The target is a bacterial transcriptional repressor: MRRGIVKPENVKETTQLGQRQTRQRDAVLSVISEASGPLSVPEIHQRATEKQIGIGIATIYRTLKLLQENAQIHAVILPSGESRFEPARLGHHEHFQCRKCSQVFDIHACPLNLPRNTTLEGGFVVEDHELTLYGTCPTCVA

The starting design is a 70-residue minibinder: MRISIELFRDENGNLVIRITIDDRVFEFSGGDGMTVTLEEDDETNTALLTIRPPVGDLEIVLRLFLRRAQ

This is the structural model for those sequences.
Amino acid sequence: MRRGIVKPENVKETTQLGQRQTRQRDAVLSVISEASGPLSVPEIHQRATEKQIGIGIATIYRTLKLLQENAQIHAVILPSGESRFEPARLGHHEHFQCRKCSQVFDIHACPLNLPRNTTLEGGFVVEDHELTLYGTCPTCVA
Amino acid sequence: MRISIELFRDENGNLVIRITIDDRVFEFSGGDGMTVTLEEDDETNTALLTIRPPVGDLEIVLRLFLRRAQ
């Protein structure tokens, strides 16, 4: 048998709609995942444009909805009520928002240890918490 | 629910904010003379704790989502 030579598989034909939707989801997810904190829709669009990814605002909204439904991202609701988007993460993490540039950064060293289902005095149980710091980021410090 | 806030200097002279919620302790580096507000919303079962140091522009916002034990 002369089949001792293994050739690479050259099957590249999947449905182009499925491949395009997957590439769009991967692109939006990549932009969100590479950021140092949760992004707004305009920020996602700006960063996609800087990477020469031709994706419109309407497509970003649709893609975010799909990513949320698949639990790959979640919305961060800031104390102002503003929504941002970040990758899904185990447990929780904290955010810092710069007062000058409004960019939101992840805080990776959490000083608060208040797990879900912690019992407090008076019969209260903590279901969740959110911690946001406000200040001036290193780029904006004069 | 019982909250206490302490201000002290550590060994390096850095100002530290220590927040105690019941018997849990949390420490932050911050300024003297903190302004603290606590807002509760019984309709949503949330508590919002806002802490502002007297100098700088740092603000700490902690939101708790609570339920009553049955």
């Amino acid at each position: 048998m002369r089949r001792g030579i293994v050739k690479p598989e050259n099957v590249k034909e999947t449905t182009q709609l499925g491949q395009r939707q997957t590439r769009q989801r991967d692109a939006v997810l990549s932009v969100i995942s590479e950021a140092s904190g949760p992004l707004s829709v305009p920020e996602i669009h700006q960063r996609a444009t800087e990477k020469q990814i031709g994706i419109g605002i309407a497509t970003i909204y649709r893609t975010l909805k799909l990513l949320q439904e698949n639990a790959q991202i979640h919305a961060v609701i800031l104390p102002s009520g503003e929504s941002r988007f970040e990758p899904a993460r185990l447990g929780h993490h904290e955010h810092f928002q710069c007062r000058k540039c409004s960019q939101v950064f992840d805080i990776h060293a959490c000083p608060l240890n208040l797990p879900r289902n912690t019992t407090l005095e008076g019969g209260f149980v903590v279901e969740d918490h959110e911690l946001t710091l406000y200040g001036t980021c290193p780029t904006c410090v004069a | 629910m019982r909250i206490s806030i302490e201000l002290f200097r550590d060994e390096n002279g850095n100002l530290v904010i220590r927040i105690t919620i019941d018997d849990r302790v949390f420490e932050f580096s911050g300024g003297d003379g903190m302004t603290v507000t606590l807002e509760e919303d019984d309709e949503t079962n949330t508590a919002l704790l806002t802490i502002r140091p007297p100098v700088g522009d740092l603000e700490i916002v902690l939101r708790l989502f609570l339920r009553r034990a049955q």

The site is an exposed strand edge, roughly target G123 to Y134. The binder's sixth strand pairs with it through backbone hydrogen bonds, while binder E59, R63 and R67 form salt bridges with target R99, E130 and E127. Every residue we name up to position 70 is the binder's, and every higher one is the target's.

All complexes here are models, and all outcomes are predictions drawn from them, not measurements. Each variant is built on and compared with the reference, the best design so far, initially the starting design.

The R63->A/F65->I/R67->L variant, modelled with the target, is seemingly a far weaker binder. No reliable placement emerges. The substitutions remove both salt-bridging arginines and the ring lying against D128 to E130, and any of these losses could contribute.

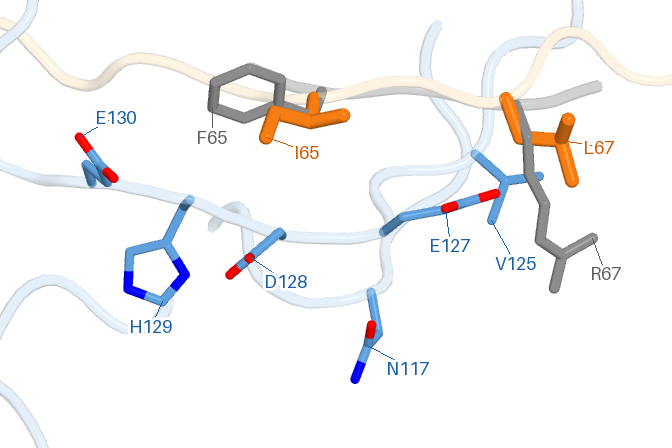
F65->I and R67->L near V125 and E127 to E130, with old side chains gray, new ones orange and target residues blue. Each close-up shows one of several predicted models, with close polar atoms joined by dashes; the discussion ignores those that don't recur across predictions.

The V61->P/L62->H/R67->A variant is expected to bind far less tightly than the reference. Its position is uncertain. Proline lacks the amide hydrogen for strand pairing with T132, histidine brings polarity where leucine meets L112 and L131, and alanine cannot bridge to E127.

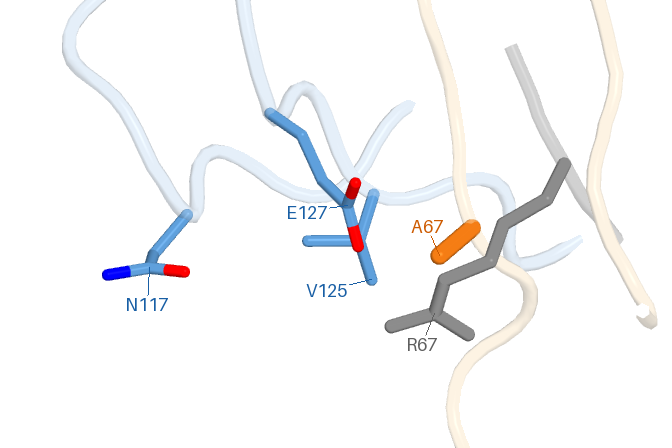
R67->A beside target N117, V125 and E127.

According to the prediction, M1->R/F26->A/L64->M makes the binder no better or worse at holding the target. On the sixth strand, M64 settles against L114, L120 and V126, where leucine only grazes the surface. R1 brushes H108, and position 26 makes no lasting contact. The reference stays.

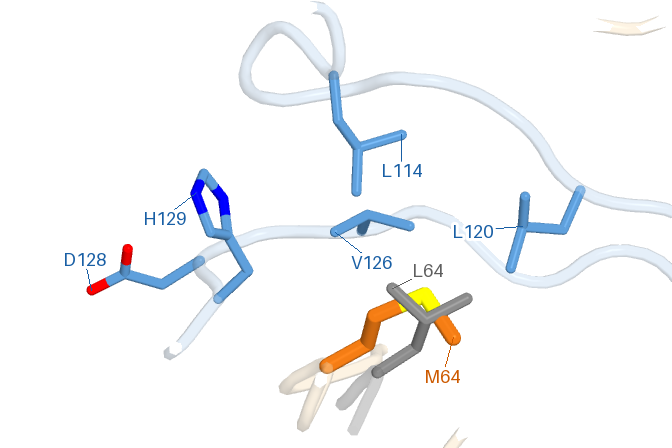
L64->M among target L114, L120 and V126.

The computed outcome of F26->L/I60->Q/L64->R is a large loss of binding. The model finds no convincing complex. I60 normally rests on L133 and L64 lies near L114, so polar replacements probably suit this greasy surface poorly.

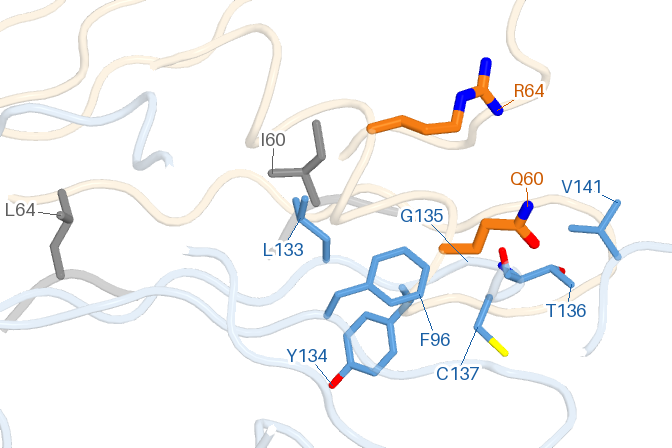
L64->R and I60->Q laid onto the reference pose, with target F96 and L133 to C137.

The modelled M1->G/R2->N/R24->E variant is seemingly no different as a binder. None of these positions, at the N-terminus and on the third strand, holds the target before or after. I5 gains contact with P111, but the reference is unchanged.

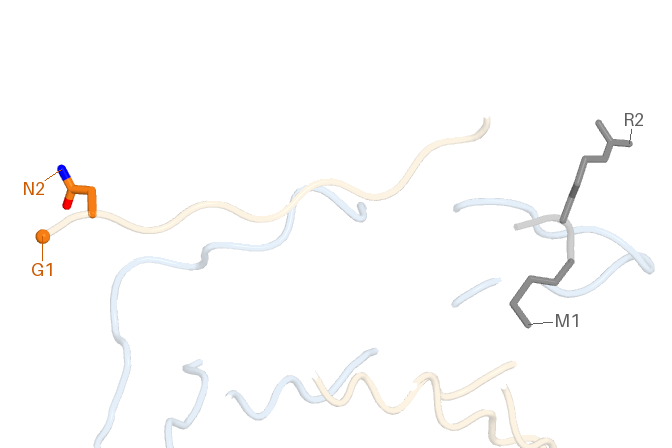
M1->G and R2->N, with the old binder laid onto the new pose and no target residue nearby.

The F26->L/E59->Q/R68->G variant is predicted to bind less tightly than the reference. Q59 still pairs with Y134 but trades the R99 salt bridge for a hydrogen bond, and G68 gives up most contact with F124. Either may account for the decline.

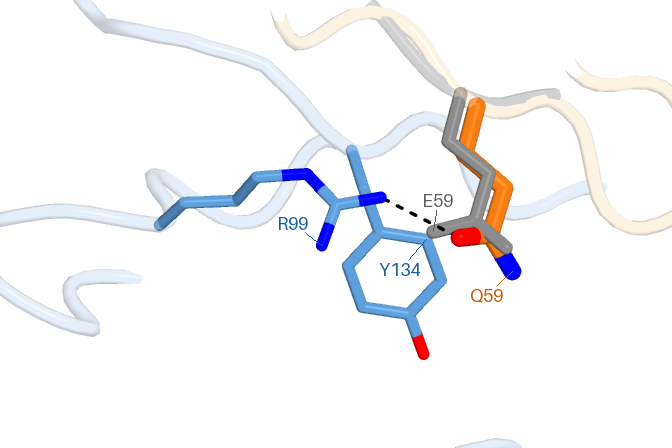
E59->Q beside target R99 and Y134.

By the prediction, R24->I/L58->T/L64->D makes the binder much worse at holding the target. There is no dependable complex to inspect, but a carboxylate near L114 is a plausible cost, as arginine's charge may be at the same position.

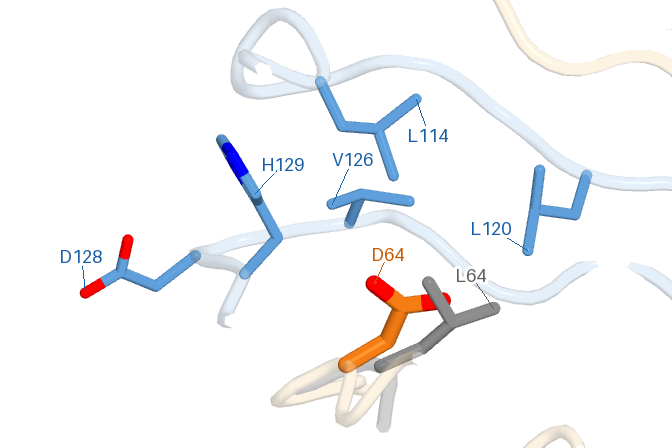
L64->D near target L114, L120, V126 and D128.

The predicted outcome of R2->K/R24->E/F65->N is a loss of binding. N65 preserves the backbone pairing and hydrogen-bonds to D128, but no longer covers H129 and E130. Since positions 2 and 24 make no stable contact, the missing ring is the likeliest cause.

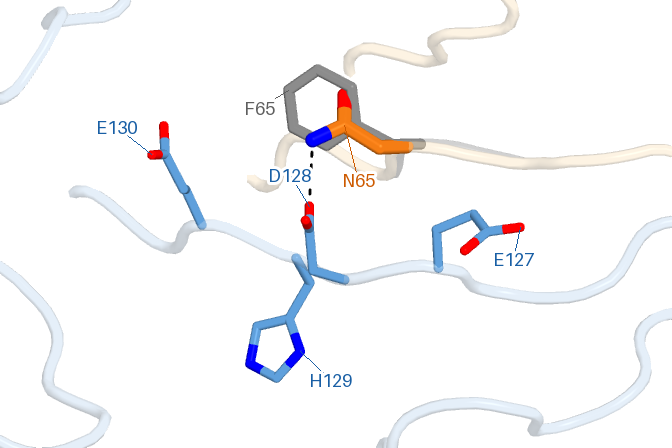
F65->N against target E127 to E130.

In the modelled complex, F26->I/R63->H/L66->I is seemingly a weaker binder. H63 keeps its backbone bond to E130 but loses the salt bridge, as one expects of a shorter, mostly neutral side chain. I66 retains F124 and exchanges V126 for V125, which may also matter.

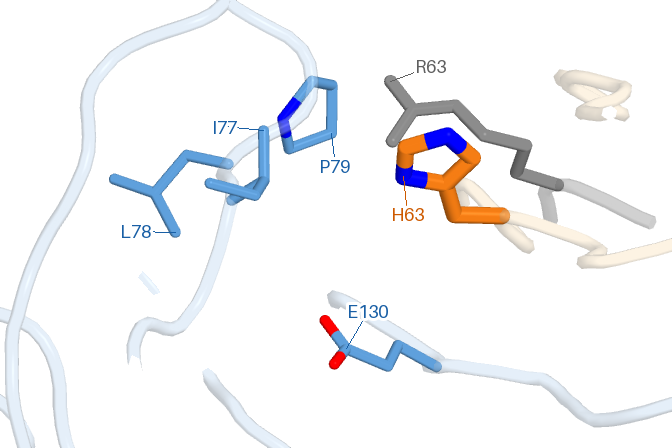
R63->H near target I77 to P79 and E130.

The R63->N/L64->R/R68->Q variant should, by the model, bind far less tightly than the reference. It cannot be placed with confidence. Charge again appears at 64, now alongside removal of the arginines that meet E130 and F124, so we cannot apportion the damage.

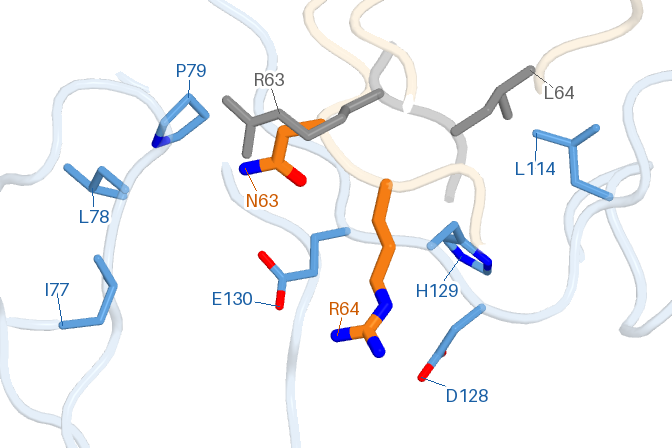
R63->N and L64->R with target P79, L114 and D128 to E130.

According to the prediction, R2->L/I21->P/D57->E makes the binder worse at holding the target. In the loop before the sixth strand, the longer E57 keeps the backbone bond to R99 but loses G135 and T136. P21 might also disturb the binder's second strand.

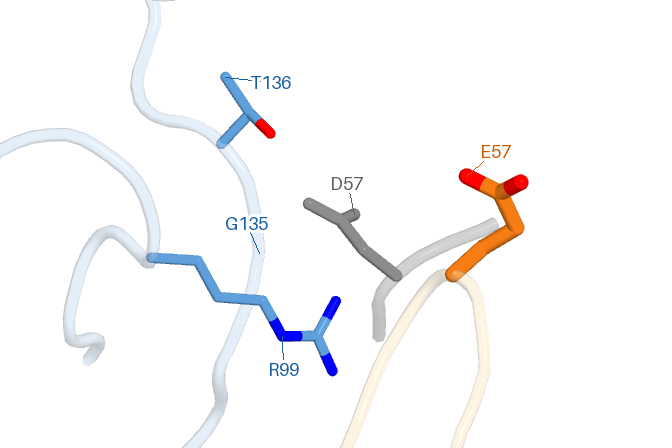
D57->E beside target R99, G135 and T136.

The computed outcome of R9->Y/V55->P/L58->P is a gain in binding. On the first strand, Y9 hydrogen-bonds to the E121 backbone, where arginine has no lasting contact. P58 rests on L133, which leucine only skims, while P55 stays off the target. The prolines may stiffen their loop. Elsewhere I5 pairs with N113, A47 meets F124 and R63 meets P79, though D57 loses contacts. This variant becomes the reference.

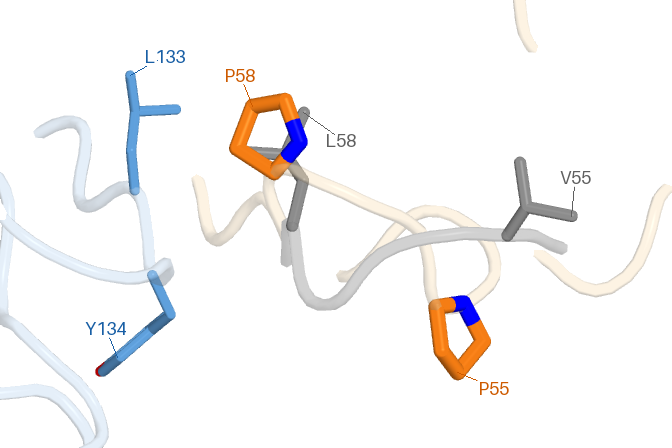
L58->P and V55->P with target L133 and Y134.

The E6->D/I21->R/P53->V variant, modelled with the target, is seemingly a stronger binder. The shorter D6 hydrogen-bonds to N113, which glutamate hardly touches, perhaps securing the first strand. R21 and V53 have no settled contacts, while I3 gains P111 and I60 gains L131. All three substitutions carry forward into the new reference.

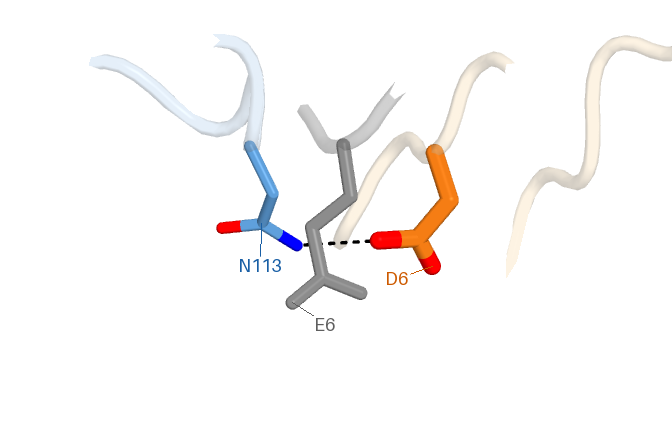
E6->D beside target N113.

The L38->I/R52->I/L66->F variant is expected to bind far less tightly than this reference. On the fourth strand, I38 loses leucine's contact with F124, and I52 no longer brushes P79. F66 adds V125 to its partners, but its bulk may shift the fit, since I3 leaves L133 and I60 leaves L131.

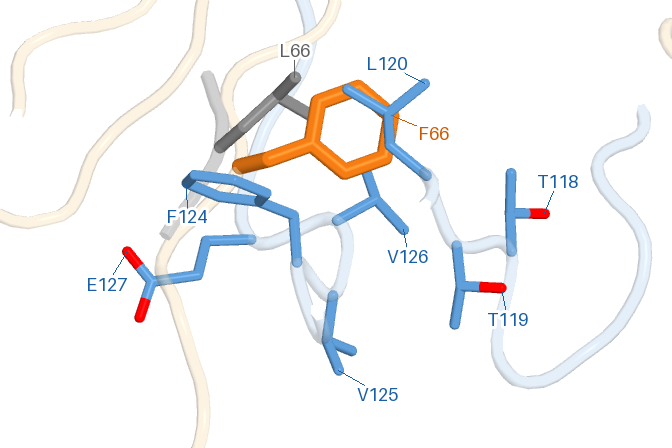
L66->F among target L120 and F124 to V126.

In the prediction, G56->W/E59->F/V61->L makes the binder much worse at holding the target. R99 loses both the backbone bond from 56 and the salt bridge from 59, which phenylalanine cannot supply. Neither F59 nor L61 retains packing against Y134, so this end of the interface probably loosens.

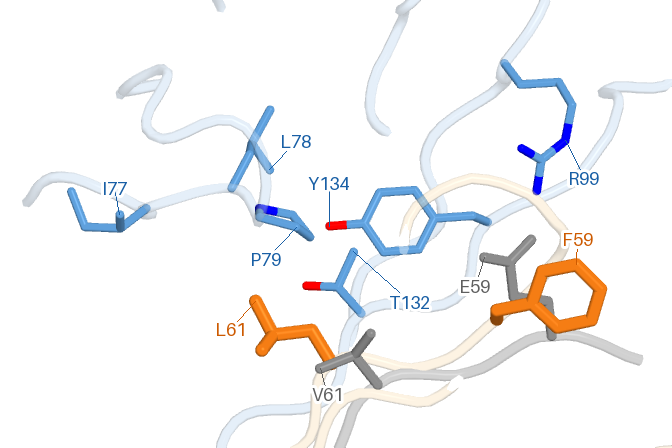
V61->L and E59->F with target P79, R99, T132 and Y134.

The predicted outcome of S4->A/I5->M/R63->Q is a loss of binding. M5 reproduces isoleucine's contacts, but A4 has no hydroxyl for N113, and neutral Q63 loses the E130 salt bridge and a hydrogen bond to the I77 backbone. These polar losses offer a reasonable explanation.

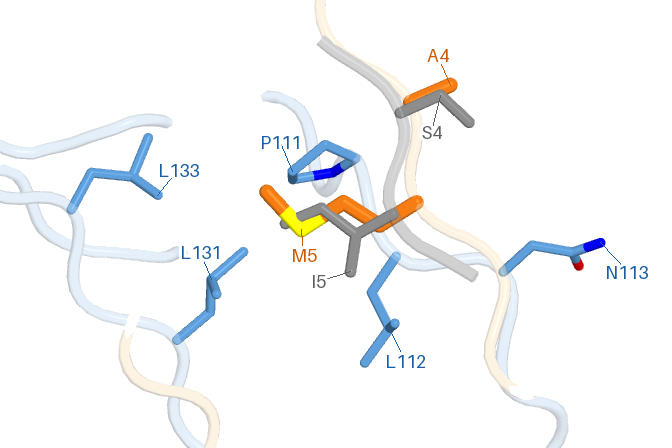
I5->M and S4->A with target P111 to N113, L131 and L133.

The modelled S4->V/Y9->M/L38->Y variant is seemingly a far weaker binder. Y38 still meets F124, but the first strand loses its hydrogen bonds from 4 to N113 and from 9 to E121. This suggests that the two hydroxyls help anchor it.

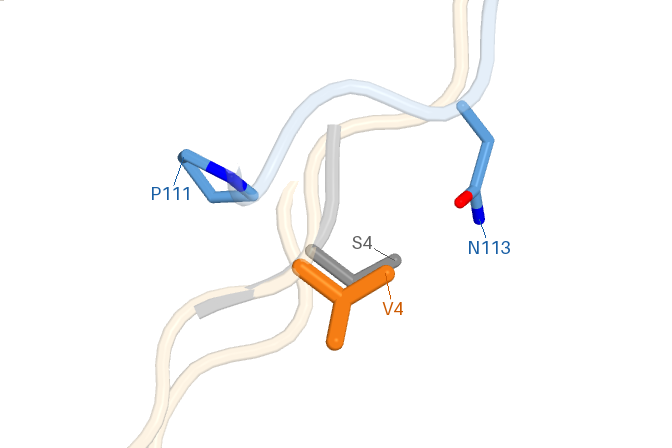
S4->V beside target P111 and N113.

The I5->M/E43->R/R63->Q variant is predicted to bind less tightly than the reference. Loop position 43 stays off the target, and Q63 again loses the salt bridge and the I77 bond. M5 keeps its partners but may unsettle its neighbours: I3 leaves L133, and S4 loses its N113 bond.

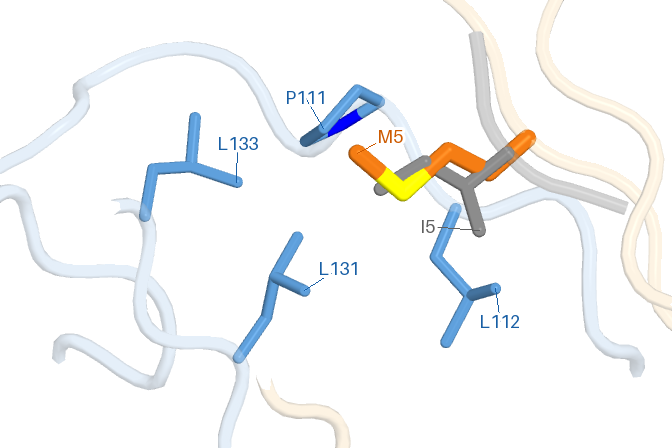
I5->M among target P111, L112, L131 and L133.

According to the prediction, I3->V/V61->Q/R68->I makes the binder much worse at holding the target. The smaller V3 loses L133 and scarcely reaches P111, and polar Q61 loses Y134, while I68 keeps F124. Reduced hydrophobic packing is a likely reason.

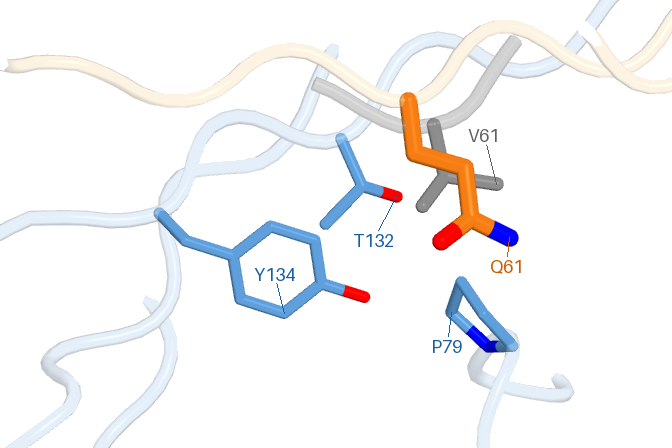
V61->Q near target P79, T132 and Y134.

The best design overall carries R9->Y/V55->P/L58->P and E6->D/I21->R/P53->V, and is predicted to bind far better than the start: MRISIDLFYDENGNLVIRITRDDRVFEFSGGDGMTVTLEEDDETNTALLTIRVPPGDPEIVLRLFLRRAQ

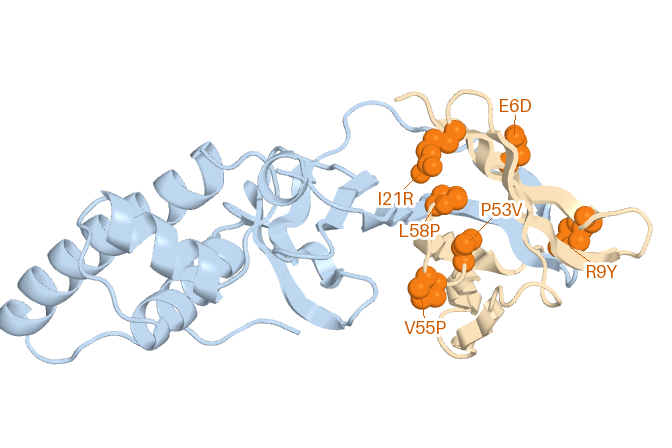
The final complex, with the target pale blue, the binder pale orange and side chains that differ from the start as orange spheres.

The predictions favor a binder that pairs its sixth strand along the target's edge and its first strand with the P111 to N113 loop. On one face of the sixth strand, they favor complementary charges, with E59 opposite R99, R63 opposite E130 and R67 opposite E127, together with compact V61 and aromatic F65. On the other face, they favor hydrophobic side chains at 60, 62, 64 and 66, with methionine apparently tolerated at 64.

Around this core, the preferred design packs I3 and I5 against P111, P58 having joined the loop before the sixth strand. It offers short polar S4 and D6 to N113, reaches E121 with Y9, and surrounds F124 with L38, A47 and R68. The predictions argue against charge or polarity on the hydrophobic face, proline within the pairing strand, loss of the salt bridges, and extra bulk at 56, 61 or 66. Because every variant changes three positions, each single-residue preference remains an inference.